Q: What chemical problem does this site pose for a binder?

A: The target, a Streptomyces alpha-L-rhamnosidase C-terminal domain-containing protein, presents hydrophobic side chains on its strands and aspartates on the neighbouring loops. A binder has to cover the greasy surface while accommodating those charges and the exposed backbone. All structures and binding changes here are computed, and none is confirmed by measurement.

Q: The target is: MNQTAESVGYRQLEIAPAVVGDLSHASGSYRTPQGVVSSAWNKDDRGRLTLKVGVPVGSTALVRVPADPQDHVTAHGSSRPTSEGRTADTANYRVGAGRYTFTVG

The starting nanobody is: QVQLQESGGGLVQAGGSLRLSCAASGSISSALFLGWYRQAPGKLRELVAAIIFGGGIKYADSVKGRFTISRDNAKNTVYLQMNSLKAEDTAVYYCNAVLARRGRVHDYWGQGTQVTVSS

Here is the predicted structure of the unmutated complex.
Amino acid sequence: MNQTAESVGYRQLEIAPAVVGDLSHASGSYRTPQGVVSSAWNKDDRGRLTLKVGVPVGSTALVRVPADPQDHVTAHGSSRPTSEGRTADTANYRVGAGRYTFTVG
Amino acid sequence: QVQLQESGGGLVQAGGSLRLSCAASGSISSALFLGWYRQAPGKLRELVAAIIFGGGIKYADSVKGRFTISRDNAKNTVYLQMNSLKAEDTAVYYCNAVLARRGRVHDYWGQGTQVTVSS
């Protein structure tokens, strides 16, 4: 796998009527022949997106970060992510093996 | 700002099938989370199935092997195919989308569609 992170996703939910509200994070992972690909996102207290991606040794990935054209995106990690342009609703980065963090806003 | 509208619910006999649709008024192609929840009277709302950013898919244990979540980005629509329905699947089913808009994360919910499974 070297284009998009894929995972068997899950989340832990609080089980009570008063806790049913906005989702603030989710994470998932996916086993490939090269190892585990992971993704996780969270919303901070200002509502900003942080996205974390793990890419196994021997793999590359294209990460399509949700972002409007004028959003500022910070991208960093185990190696320098390479910007591959934007669409109307994503900022695209190519990354090699390692762990990466993207912040939008 | 984004509106979600469920459809496809109804009355069905146990063992039967239904396909729920959730049409979004805006793009869902970069969604952080697309999910179906359900709530039976007197019970807590529970996650049934979800597509998570990166393509991960999760199902509640009670529906694995019987339900399939999918999406059609060109139609901004999320689906829930429900097979081998049981009386315990009776609930109002809600669509949920978590999107990043203008640098912020937002939750959107539909108003729900009733699924009733008769024995």

Numbering runs sequentially along each chain, not by an antibody scheme. Would you expect G54R, in CDR2, to help this binder engage the target?

A: No, it should hinder engagement severely. G54 only grazes target S39, and the mutant has no reliable pose. A long, charged side chain may be unwelcome near target V53 and R64. The starting design remains the current lead.

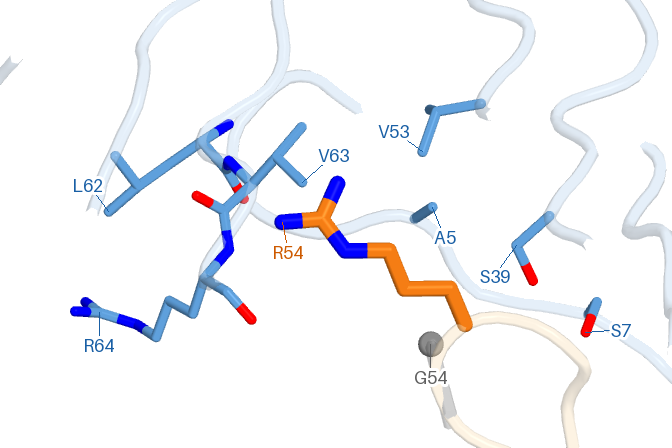
G54R laid onto the earlier pose near target S39, V53 and R64, with the old side chain gray, the new one orange and target residues blue. Only one of the repeated predictions is pictured each time, with dashes for its possible hydrogen bonds; only those that persist from model to model count as bonds in the text.

Q: How should the CDR1 mutant S27D with L32Y rank against the current lead?

A: Far below it in predicted binding, with no dependable pose. Binder S27 hydrogen-bonds to target D89, which an aspartate might repel. L32 rests against target W41 and L49, its backbone bonding to W41, and tyrosine may be too large there. Either edit could be responsible.

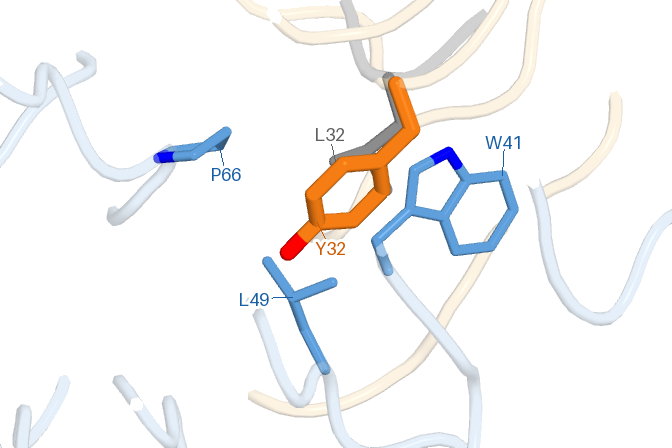
L32Y laid onto the earlier pose beside target W41, L49 and P66.

Q: Does S29Y, also in CDR1, make a weaker binder?

A: Not weaker, just equivalent in the prediction. Serine hydrogen-bonds to target D89; tyrosine instead bonds to target R64 and lies against R64 and T90. The exchange appears even, and the edit is not kept.

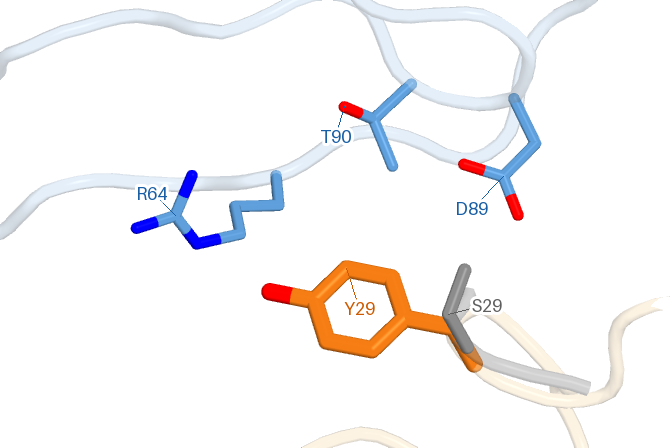
S29Y with target R64, D89 and T90.

Q: How does G55S in CDR2 with D107T in CDR3 fare?

A: About equally, by computation, so neither is kept. G55 has no stable contact, whereas serine bonds to the backbone of target G28. Threonine still touches target D22, dropping both D107's like-charge pairing with it and the bond to target L23's backbone. The pose shifts: binder L32 and F53 lose their backbone bonds, while G54 gains one to target S39. Gains and losses may cancel.

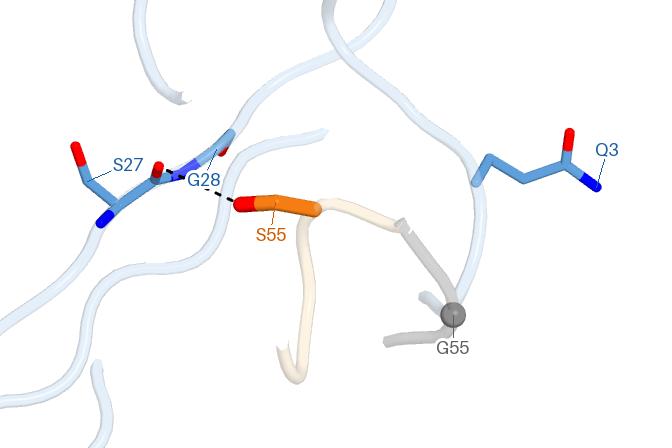
G55S near target Q3, S27 and G28, with the old binder laid onto the new pose.

Q: If the binder carried D107H, would binding get stronger?

A: No, predicted binding stays about the same. Histidine touches target D22 and L23 and retains the bond to L23's backbone. Removing the negative charge beside D22 is apparently not enough by itself, and the current lead stands.

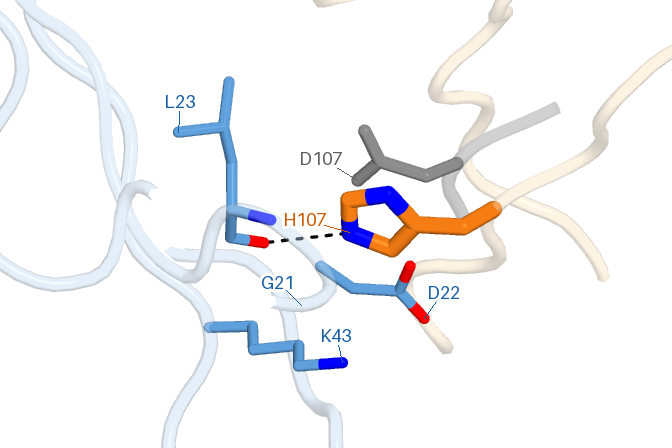
D107H with target G21, D22, L23 and K43.

Q: Would you expect L32F alone to help?

A: No, it should hinder engagement badly. Leucine fits against target W41 and L49, while the phenylalanine mutant has no trustworthy pose. The ring is hydrophobic too, so size or shape is the likely trouble.

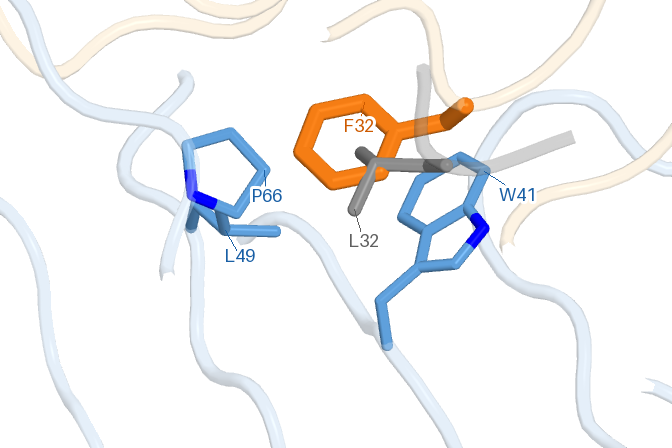
L32F with target W41, L49 and P66.

Q: Where should R101F, in CDR3, rank?

A: Below the current lead in predicted binding, with no convincing pose. R101 only brushes target D68, so direct contacts explain little. Its positive charge may suit this acidic loop from a distance.

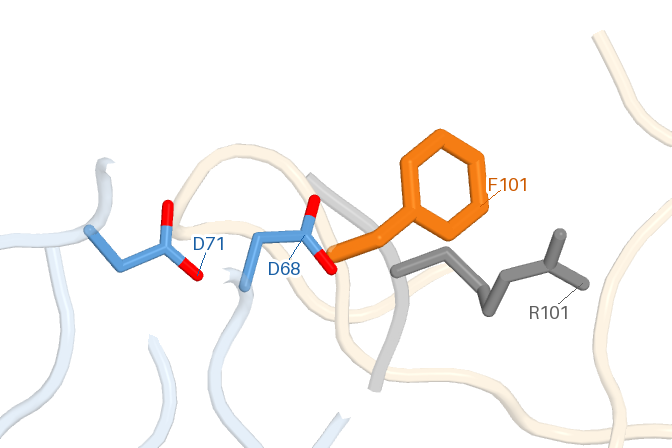
R101F near target D68 and D71.

Q: Does F33W in CDR1, together with G54M, weaken binding?

A: No, it is predicted to strengthen it, and this mutant becomes the current lead. F33 touches target L23; the larger tryptophan also reaches V8 and A26. Methionine lies against target S39 and V53, suggesting room at position 54 for an uncharged chain, despite the arginine result. Binder Y37, I52 and I57 gain contacts too. Neither edit can be credited separately.

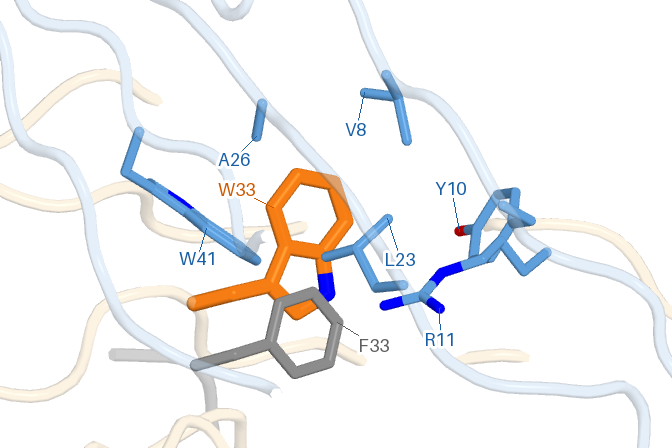
F33W with target V8, L23, A26 and W41.

Q: How does G55K fare against the current lead?

A: Far worse, in the prediction. G55 just skims target Q3, and lysine leaves no credible pose. The contacts give no clear cause; since serine was tolerated alongside D107T, length or charge may be at fault.

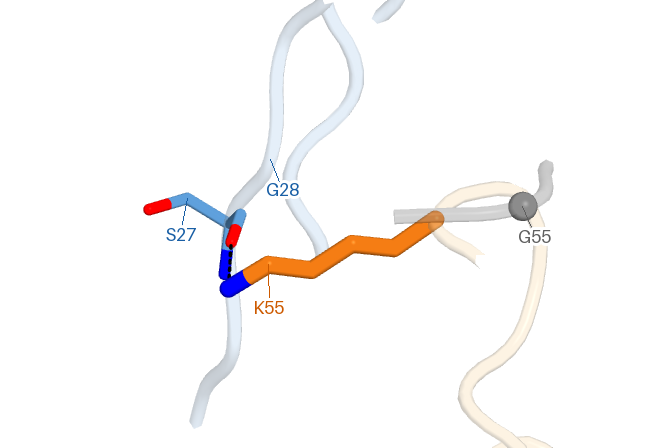
G55K near target S27 and G28.

Q: If the current lead, now with W33 and M54, carried L32F, would binding strengthen?

A: No, it is predicted to weaken sharply. Phenylalanine touches target W41, L49 and P66 just as leucine does, but the backbone bond to W41 disappears. So do the bonds from binder S27 to target D89 and binder Y37 to target Y10. Despite some new packing elsewhere, the ring seems to push CDR1 out of place.

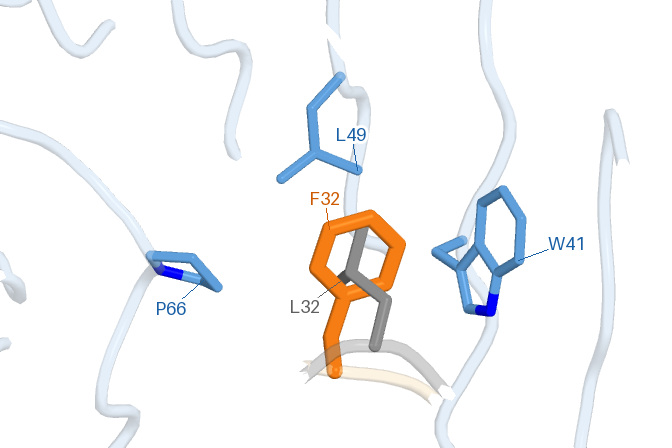
L32F in the W33 and M54 background, with target W41, L49 and P66.

Q: Would you expect L32E to help?

A: No, it should greatly hinder engagement, and no reliable pose emerges. Glutamate would put a charge where leucine nestles among target W41, L49 and P66, probably shedding water with little in return.

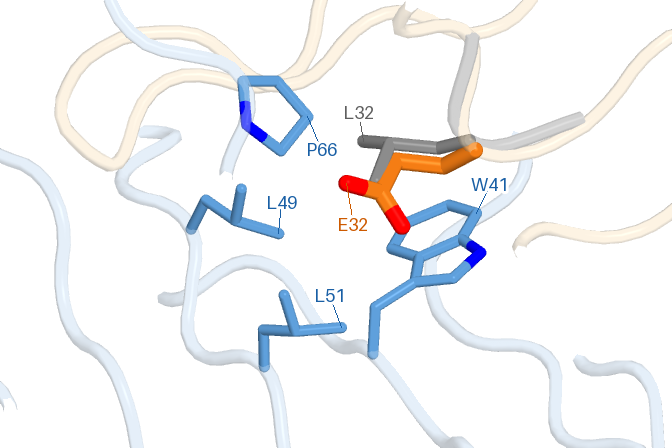
L32E laid onto the earlier pose among target W41, L49, L51 and P66.

Q: How should V98I, in CDR3, rank?

A: Above the current lead in predicted binding, so it takes over. Both residues touch target L23 and W41, and isoleucine's extra carbon may fill the space better. CDR2 also resettles, which could contribute: M54 trades target S39 for V63, binder G55 pairs backbones with target S29, and I52 and I57 lose contacts.

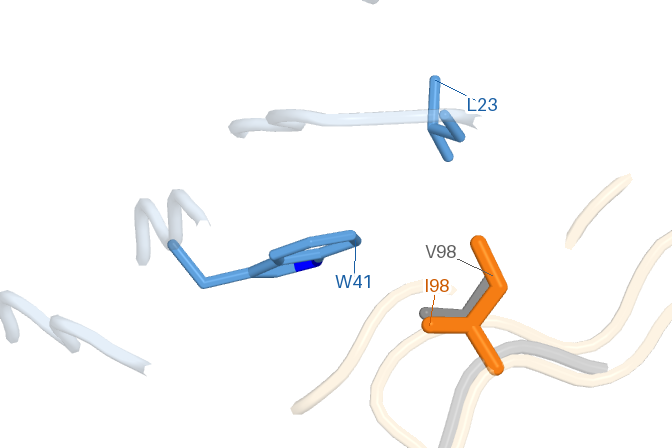
V98I with target L23 and W41.

Q: Does D107S make this a weaker binder?

A: It is predicted to be stronger, in fact, and the edit is kept. Serine replaces the like-charge pairing with a hydrogen bond to target D22. Threonine and histidine also removed the charge but made no such bond, so the bond may be what counts, though those mutants had an earlier background.

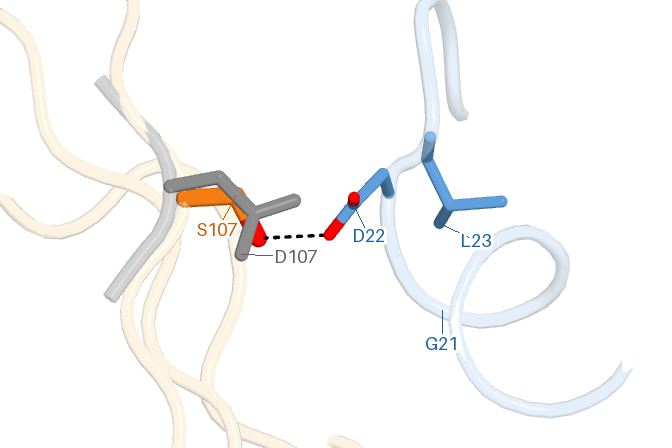
D107S with target G21, D22 and L23.

Q: How does A100L, in CDR3, fare?

A: Better, by computation, and it joins the current lead. Alanine reaches only target P66, while leucine spans target L49, P66, A67 and V104, plausibly filling an underused hydrophobic hollow. Binder S30 also gains a bond to target D89's backbone, and binder Y37 meets target V20.

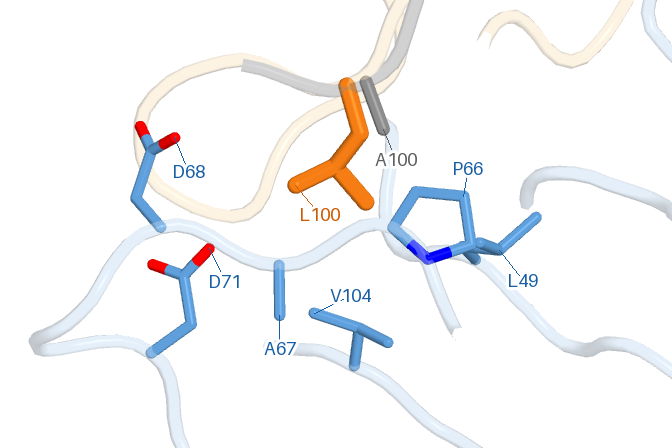
A100L with target L49, P66, A67 and V104.

Q: If the binder carried G55S with the CDR3 edit G103P, would binding strengthen?

A: No, a large loss is predicted, with no dependable pose. Both glycines hydrogen-bond through their backbones, G55 to target S29 and G103 to target D71. Proline lacks the amide hydrogen and restricts the loop, making it a suspect. But serine's earlier tolerance predates the S29 bond, so either could matter.

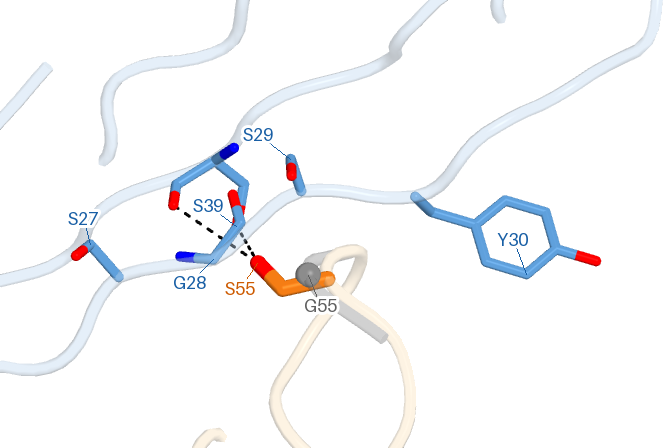
G55S with target S27, G28, S29, Y30 and S39.

Q: Would you expect K58F in CDR2 with R104H in CDR3 to help?

A: No, the pair should hinder engagement. K58 has no lasting contact, while phenylalanine reaches target I15. Histidine keeps arginine's bond to target R46's backbone and its contact with G47, but loses R48. Binder Y37 also leaves target V20 and G21, and G55 loses its bond to target S29. These losses may outweigh the gains, though neither edit is isolated.

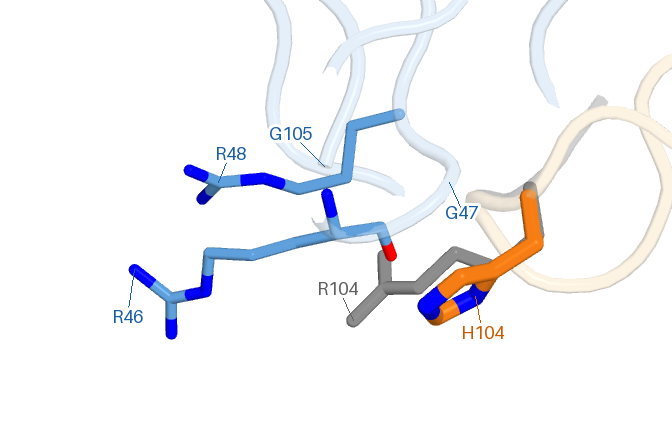
R104H with target R46, G47 and R48.

Q: Which design is best overall?

A: The one carrying F33W, G54M, V98I, A100L and D107S. Its predicted binding is far better than the start's, and its modelled interface is confident.

Its sequence is: QVQLQESGGGLVQAGGSLRLSCAASGSISSALWLGWYRQAPGKLRELVAAIIFMGGIKYADSVKGRFTISRDNAKNTVYLQMNSLKAEDTAVYYCNAILLRRGRVHSYWGQGTQVTVSS

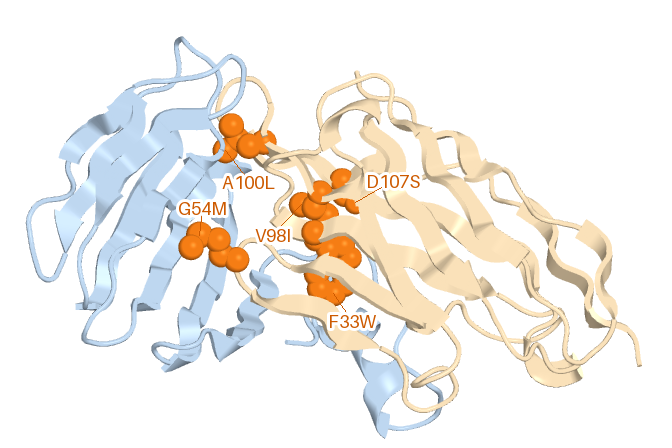
The final complex, with the target pale blue, the binder pale orange and side chains that differ from the start as orange spheres.

Q: What does this target want from a binder?

A: The predictions favor closely fitted hydrophobic side chains: leucine at binder position 32 against target W41 and L49, isoleucine at 98 against target L23 and W41, and leucine at 100 by target L49 and P66. W33 and M54 are favored as a pair, and F53, never varied, covers target L51, R64 and P66.

Around that core they favor serine at 107 bonding to target D22. The CDR1 serines hold target D89, though position 29 also accepts tyrosine, and glycines 55 and 103 supply backbone bonds.

They argue against rings or a negative charge at 32, arginine at 54, lysine at 55 and phenylalanine in place of R101. S27D, G103P, K58F and R104H appear only in unfavorable pairs, so their individual costs remain uncertain.